Substitutions in a nanobody designed against PilZ

The starting design is a 115-residue nanobody modelled against the pilus assembly protein PilZ from Cellvibrionaceae. It sits across a set of the target's strands and their neighbouring loops, touching them with all three of its complementarity-determining regions (CDRs) and part of its framework.

Target sequence: MNNQPPSSEQRQEYRLNSHETVFIELASASHDGQQPEEILVSQSVDISANGLQVLVNQPLEMNRILPVAVSLEDLETPINLITEVKWIIADETNEQWMVGLALLESDDTRLGEWKHLIAQRLLDTPE

Starting binder sequence: QVQLQESGGGLVQAGGSLRLSCAASGSISKIYAMTWYRQAPGKQREWVATMLVTGSTNYASSVEGRFTLSRDNAKNTVYLQMNSLKPEDTAVYYCNLKTPYGQYWGQGTQVTVSS

Backbone model:
Amino acid sequence: MNNQPPSSEQRQEYRLNSHETVFIELASASHDGQQPEEILVSQSVDISANGLQVLVNQPLEMNRILPVAVSLEDLETPINLITEVKWIIADETNEQWMVGLALLESDDTRLGEWKHLIAQRLLDTPE
Amino acid sequence: QVQLQESGGGLVQAGGSLRLSCAASGSISKIYAMTWYRQAPGKQREWVATMLVTGSTNYASSVEGRFTLSRDNAKNTVYLQMNSLKPEDTAVYYCNLKTPYGQYWGQGTQVTVSS
């Protein structure tokens, strides 16, 4: 169970220590309304142009593709992104998991807007 | 729609305590994440603390150990207990509710800590 973040993904990448609310879609609602969507609510530990680290209270599976919505205080609606689980680290109690999510390119996401916002936040230091 | 109302602000001497309340009302079936922000004069708004629907809480390092979130599910209210207040805690405190589809803000409550 060695899911340490790869050093190359962490090295030289600018990261913001950030506590954004992250909504992770574990299951889509069925089209007939019989099965509601399943959403895991979490908080980021840090964010970057290419990824998120989040703290969750249930295990996720490696390499799983997960739609997420990130709520930012300065935007009325969350930014929707598509992610892949790249690593998972359980805490000492096995009650929480730190999860590394890589952002994926997709025509249906606001990835460009996300990268712009991260860049702007880095330029606003110190605030 | 959801409406948030903060209360409990006021003037207090350094070292004192206040308890802020954020009451949620309206058409909401689940409170996903309740967050407190604060904004001091001339400064950008900063994150203070968040309580998730799971009960998990997290705090900014500047307030950890002094501020505590709690929740009264029967009243749809989240509380921020602020102890050992410092003049640096002087700000307008805003309650915020985040959902997968949007967010809502209260009007703010003034907290003033005199030395």
């Amino acid at each position: 169970m060695n899911n340490q973040p790869p050093s190359s993904e962490q090295r030289q990448e600018y990261r913001l220590n950030s506590h954004e609310t992250v909504f992770i879609e574990l299951a889509s609602a069925s089209h007939d309304g019989q099965q509601p969507e399943e959403i895991l609510v979490s908080q980021s530990v840090d964010i970057s142009a290419n990824g998120l680290q989040v703290l969750v209270n249930q295990p996720l599976e490696m390499n799983r593709i997960l739609p997420v919505a990130v709520s930012l205080e300065d935007l009325e609606t969350p930014i929707n992104l598509i992610t892949e689980v790249k690593w998972i680290i359980a805490d000492e109690t096995n009650e929480q998991w730190m999860v590394g999510l890589a952002l994926l390119e997709s025509d249906d996401t606001r990835l460009g807007e996300w990268k712009h916002l991260i860049a702007q936040r880095l330029l606003d230091t110190p605030e | 729609q959801v409406q948030l109302q903060e209360s409990g602000g006021g003037l207090v001497q350094a070292g004192g305590s206040l308890r802020l309340s954020c009451a949620a009302s309206g058409s909401i079936s689940k409170i996903y994440a309740m967050t407190w922000y604060r904004q001091a004069p001339g400064k950008q708004r900063e994150w203070v603390a968040t309580m998730l629907v799971t009960g998990s809480t997290n705090y900014a390092s500047s307030v950890e150990g002094r501020f505590t979130l709690s929740r009264d599910n029967a009243k749809n209210t989240v509380y921020l207990q602020m102890n050992s207040l410092k003049p640096e805690d002087t700000a307008v405190y805003y309650c915020n509710l985040k959902t997968p589809y949007g967010q809502y803000w209260g009007q703010g409550t003034q907290v003033t800590v005199s030395s």

Residues are numbered sequentially along each chain, not by an antibody scheme. Every structure and binding outcome here is a computed prediction, and none has been tested by experiment.

On the strands, target F23, I39 and V41 offer a hydrophobic surface. Binder Y32 in CDR1 rests on target F23 and V41, and binder P100 in CDR3 on target F23 and I39. From CDR2, binder L52 and V53 both meet target V41, with L52 also reaching target S42. Nearby, binder K98 lies against target T21 and S71, and binder W47 against target H19. Hydrogen bonds join binder T50 to target Q43 and binder Y101 to target E37.

The target loop around E73 is also closely held. Binder Q103 hydrogen bonds to the backbone of target L72, E73 and L75, and its own backbone pairs with that of target E76. Binder Y37, Q103 and W105 press against target E73, which forms a salt bridge with binder R45. Each step below alters the parent sequence, meaning the best design so far, and is judged against it.

The first step is T54R, in CDR2. If the binder takes on this substitution, its engagement with the target will likely be severely impaired. Binder T54 only grazes target N57, and with arginine there the complex cannot be placed with confidence. So slight a contact does not explain the loss, although a long, positively charged side chain may be hard to accommodate here. The parent sequence keeps T54.

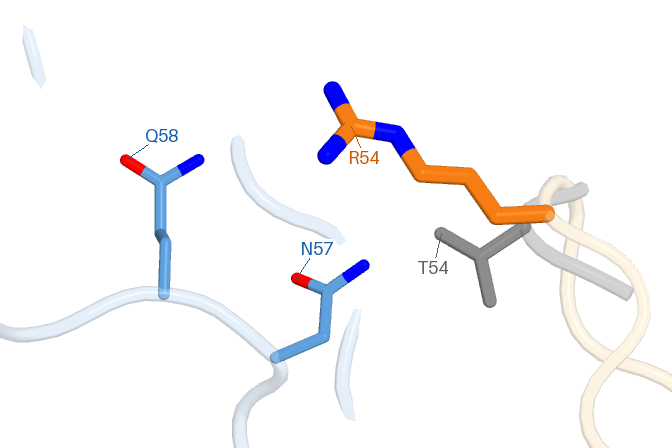
T54R is overlaid on the parent's pose near target N57 and Q58, with the old side chain gray, the new one orange and the target's residues blue. Each close-up shows one of several predicted models, with close polar atoms joined by dashes; only those that persist from model to model count as bonds in the text.

With Y101L installed in CDR3, the design is predicted to be a far inferior binder. The tyrosine hydrogen bonds to target E37, whereas the leucine variant has no reliable bound arrangement. Leucine offers neither a hydroxyl for the carboxylate nor a flat ring, and either absence could matter. Tyrosine stays.

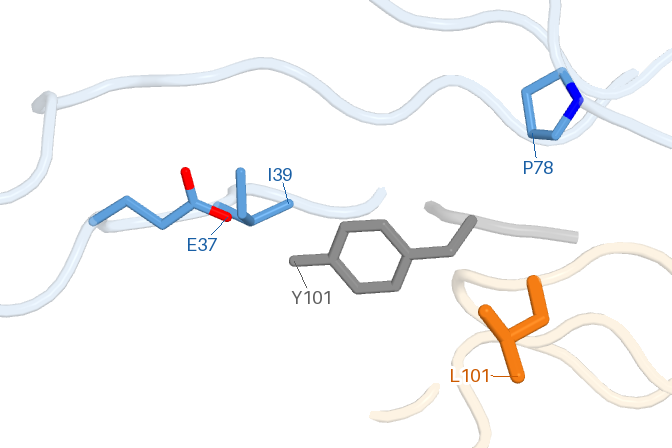
Y101L is shown with target E37, I39 and P78.

With N58S in CDR2, the design likely ranks above the parent sequence as a binder. The asparagine only brushes target H19 and Q43, while the serine makes a hydrogen bond to Q43. Binder T50 stops packing against that glutamine but keeps its own hydrogen bond to it. Both asparagine and serine can form such bonds, so the advantage is probably geometric, with the shorter side chain putting its polar group where the target can use it. S58 joins the parent sequence.

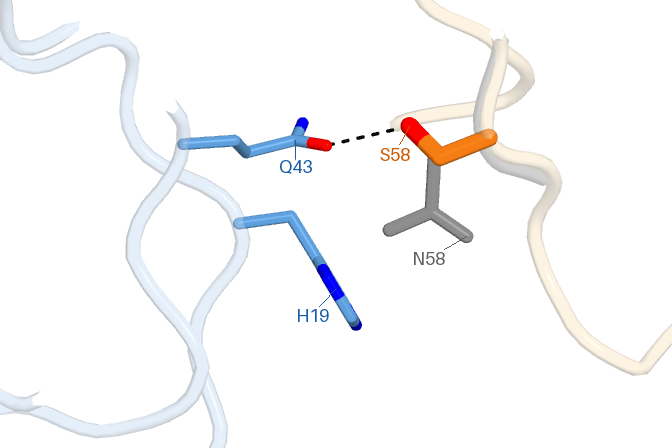
N58S is shown with target H19 and Q43.

The predicted binding outcome for T99D in CDR3, compared with the new parent sequence, is a large loss. Binder T99 makes only glancing contact with target F23 and P78, and the aspartate variant yields no trustworthy pose. One plausible reason is the cost of putting a charge beside nonpolar residues. Another is that the branched threonine helps shape CDR3. The substitution is dropped.

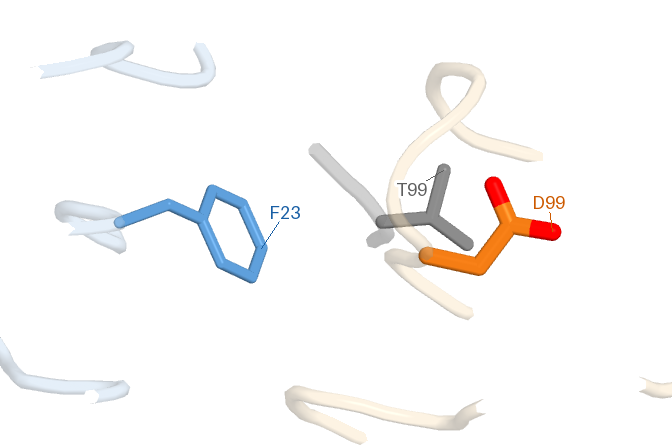
T99D is overlaid on the parent's pose beside target F23.

Following K98Q in CDR3, the binder is expected to hold the target much less tightly. The lysine lies along target T21 and S71, and with glutamine the model no longer settles on a convincing complex. It helps to remember that lysine is a long hydrocarbon chain as well as a charge. Glutamine shortens the chain and removes the charge near an acidic target loop, and this step cannot separate those effects. K98 is retained.

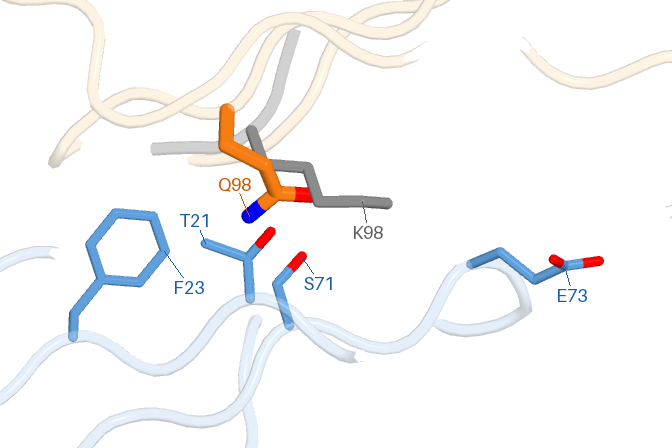
K98Q is overlaid on the parent's pose among target T21, F23, S71 and E73.

If the binder takes on P100I in CDR3, its engagement will likely be greatly weakened. The proline sits on target F23 and I39, and although isoleucine looks a natural partner for both, the variant's placement is uncertain. Hydrophobicity alone seems insufficient. Proline's compact ring also restrains the backbone, which may hold the loop in a useful shape. The parent sequence is unchanged.

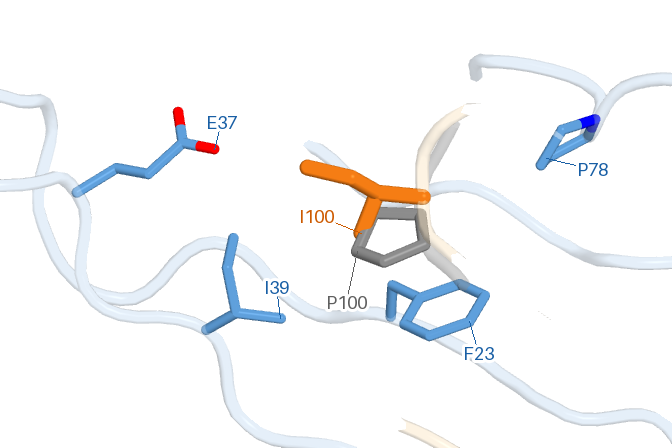
P100I is shown with target F23, E37, I39 and P78.

With G102N installed in CDR3, the design is predicted to be a superior binder. Glycine and asparagine both just skim target E76, T77 and P78, so the contacts do not account for the gain. Replacing glycine narrows the conformations open to a loop, which could help, but that is conjecture. N102 is carried forward alongside S58.

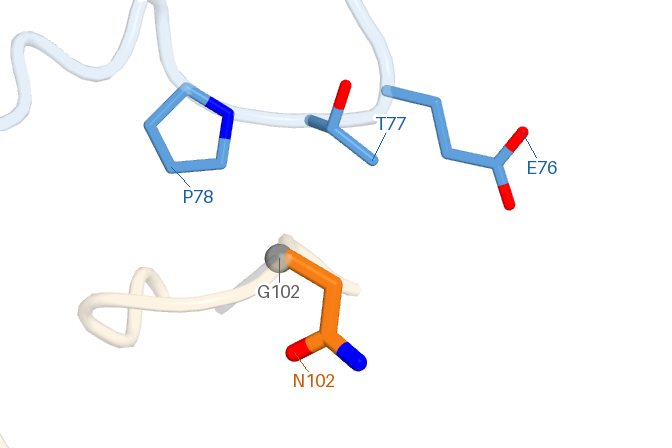
G102N is shown with target E76, T77 and P78.

With P100F, the design likely ranks far below the parent sequence as a binder. Phenylalanine keeps the proline's contact with target F23 but not the one with target I39. The damage also spreads, as binder V53 comes away from target V41 and binder Y101 loses its hydrogen bond to target E37. This suggests that the binder shifts to seat the ring and gets no new packing in return. Proline remains.

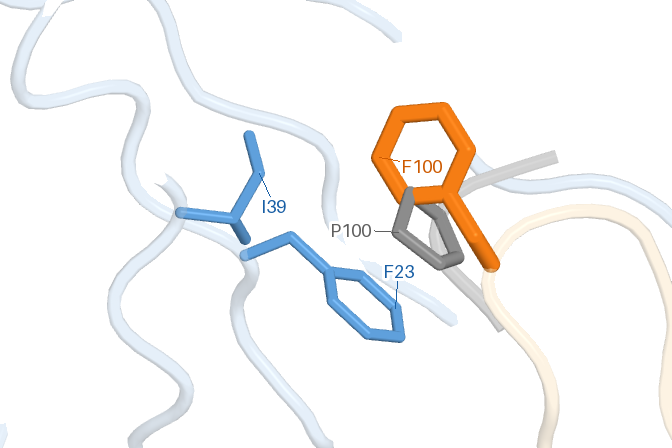
P100F is shown with target F23 and I39.

For Y32V in CDR1, the computed binding outcome relative to the parent sequence is a heavy loss. The tyrosine spans target F23 and V41, while the valine variant has no dependable pose. A short, branched side chain may be unable to cover the same surface, or may support CDR1 less well than the aromatic ring does. Y32 is kept.

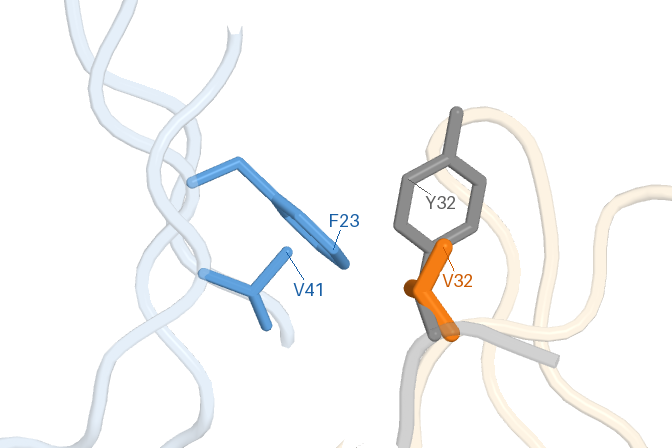
Y32V is shown with target F23 and V41.

Following K98H, the binder is expected to bind far less tightly. In place of the lysine's packing against target T21 and S71, there is no confidently modelled interface. Histidine, like glutamine, is shorter than lysine, and it is mostly uncharged at neutral pH. The two results together point to a need for reach, positive charge or both, and lysine again stays.

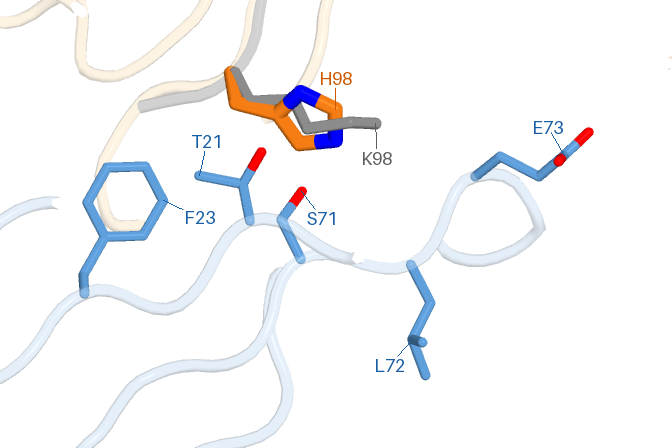
K98H is overlaid on the parent's pose among target T21, F23, S71, L72 and E73.

If the binder takes on I31N in CDR1, its engagement with the target will likely be enhanced. The isoleucine has no consistent contact with the target, whereas the asparagine settles against target I39. Other contacts rearrange too: binder K98 gains packing on target F23, and binder Y32 gives up its packing on target F23 and V41. The benefit may therefore come from a reseating of this region as much as from the asparagine's own contact. It also cautions against blaming the Y32V result on lost contacts alone, since those contacts prove dispensable here. N31 enters the parent sequence.

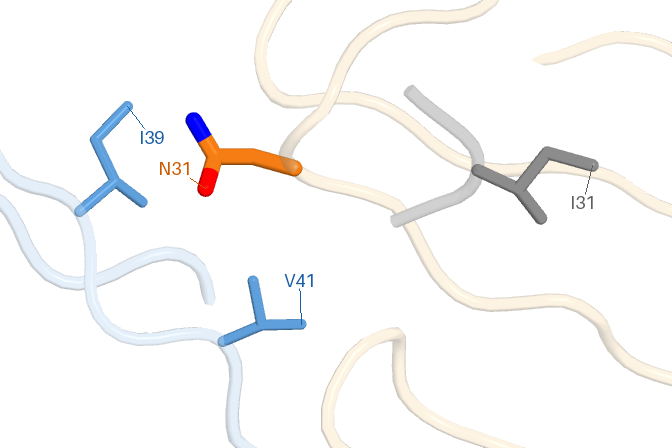
I31N is shown with target I39 and V41, with the earlier binder overlaid on the new pose.

With N102W installed, the design is predicted to be a roughly equivalent binder. The asparagine now lightly touches target E76 and P78, and tryptophan makes fuller contact with target E76 and T77. Elsewhere, however, binder T50 loses its hydrogen bond to target Q43. The changes may offset each other, which is a reason to inspect the whole interface after a local substitution. The parent sequence keeps N102.

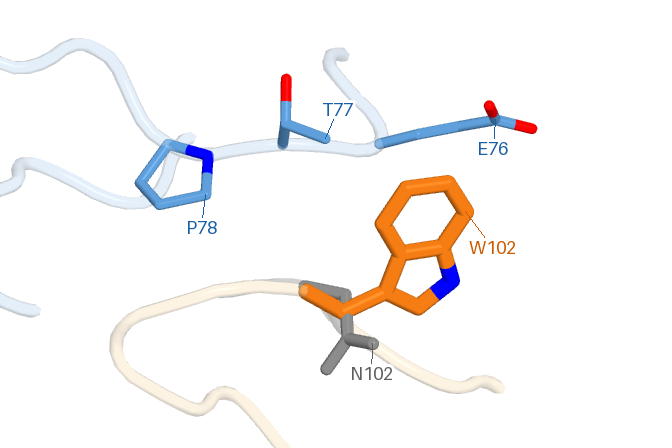
N102W is shown with target E76, T77 and P78.

With V53D in CDR2, the design likely ranks alongside the parent sequence as a binder. Aspartate leans on target V41 as valine does, and binder N31 gains a hydrogen bond to the backbone of target I39. A charge beside a hydrophobic residue is often costly, so this position may be exposed enough for the carboxylate to stay in water. With no clear advantage to the change, V53 stays.

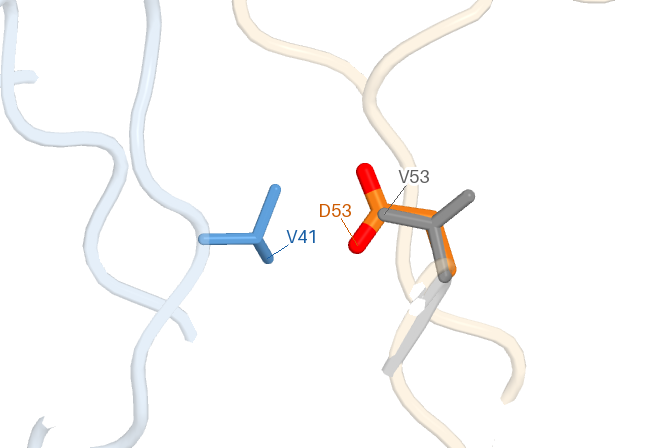
V53D is shown with target V41.

The predicted binding outcome for P100W, set against the parent sequence, is a wash. Tryptophan preserves the contacts with target F23 and I39 and extends to target E25, P67, V68 and A69, while binder Y101 loses its hydrogen bond to target E37. A simple lack of room therefore cannot explain the isoleucine and phenylalanine results. More plausibly, removing proline carries a cost that only tryptophan's broad packing repays. P100 is retained.

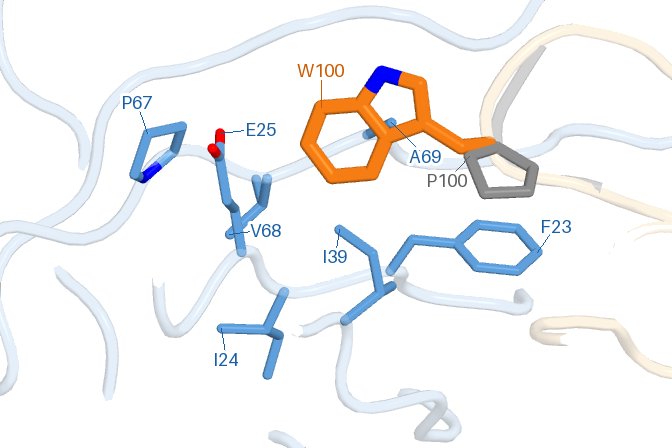
P100W is shown with target F23, I24, E25, I39, P67, V68 and A69.

Following T54N, the binder is expected to bind about as tightly as the parent sequence. Asparagine, like threonine, makes only marginal contact with target N57. Read beside T54R, this suggests a position that contributes little directly and accepts a modest neutral side chain more readily than a long, charged one. The substitution is not adopted.

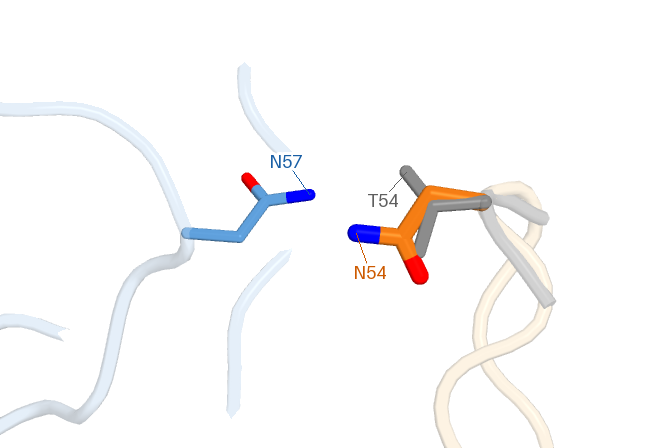
T54N is shown with target N57.

The best design overall combines I31N, N58S and G102N. It is predicted to be a far better binder than the starting design, and its interface is modelled with confidence.

Final binder sequence: QVQLQESGGGLVQAGGSLRLSCAASGSISKNYAMTWYRQAPGKQREWVATMLVTGSTSYASSVEGRFTLSRDNAKNTVYLQMNSLKPEDTAVYYCNLKTPYNQYWGQGTQVTVSS

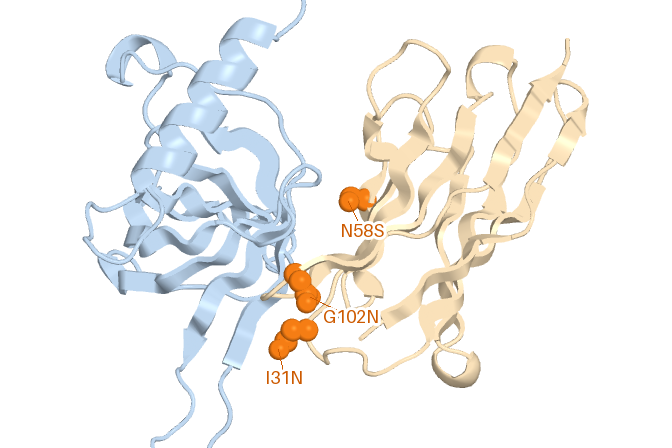
The whole final complex is shown with the target pale blue, the binder pale orange and the side chains changed by I31N, N58S and G102N as orange spheres.

The predictions favor a binder that covers target F23, I39 and V41 with closely fitting side chains. In the final model, binder P100 and K98 share target F23, binder N31 joins P100 on target I39, and binder L52 and V53 cover target V41, with binder A33 nearby on target T21. Among the residues tried, the binder does best with lysine at 98, threonine at 99, proline or tryptophan at 100, and tyrosine at 32, even though that tyrosine's direct packing does not persist.

Around this surface, the predictions favor well-placed hydrogen bonding groups: the small hydroxyl side chains of binder T50 and S58 for target Q43, and binder Y101 for target E37. Binder Q103, Y37 and W105 still hold the target's E73 loop, and binder W47 still meets target H19, although none is tested by substitution. The starting salt bridge from binder R45 is not among the final contacts. Binder position 102 does better with asparagine than glycine and also accepts tryptophan, while 53 tolerates aspartate and 54 asparagine.

The binder changes to avoid, on these predictions, are arginine at 54, aspartate at 99, glutamine or histidine at 98, isoleucine or phenylalanine at 100, and smaller aliphatic residues in place of the tyrosines at 32 and 101. Every predicted gain here comes from a small, neutral, polar side chain, while added hydrophobic bulk at best breaks even.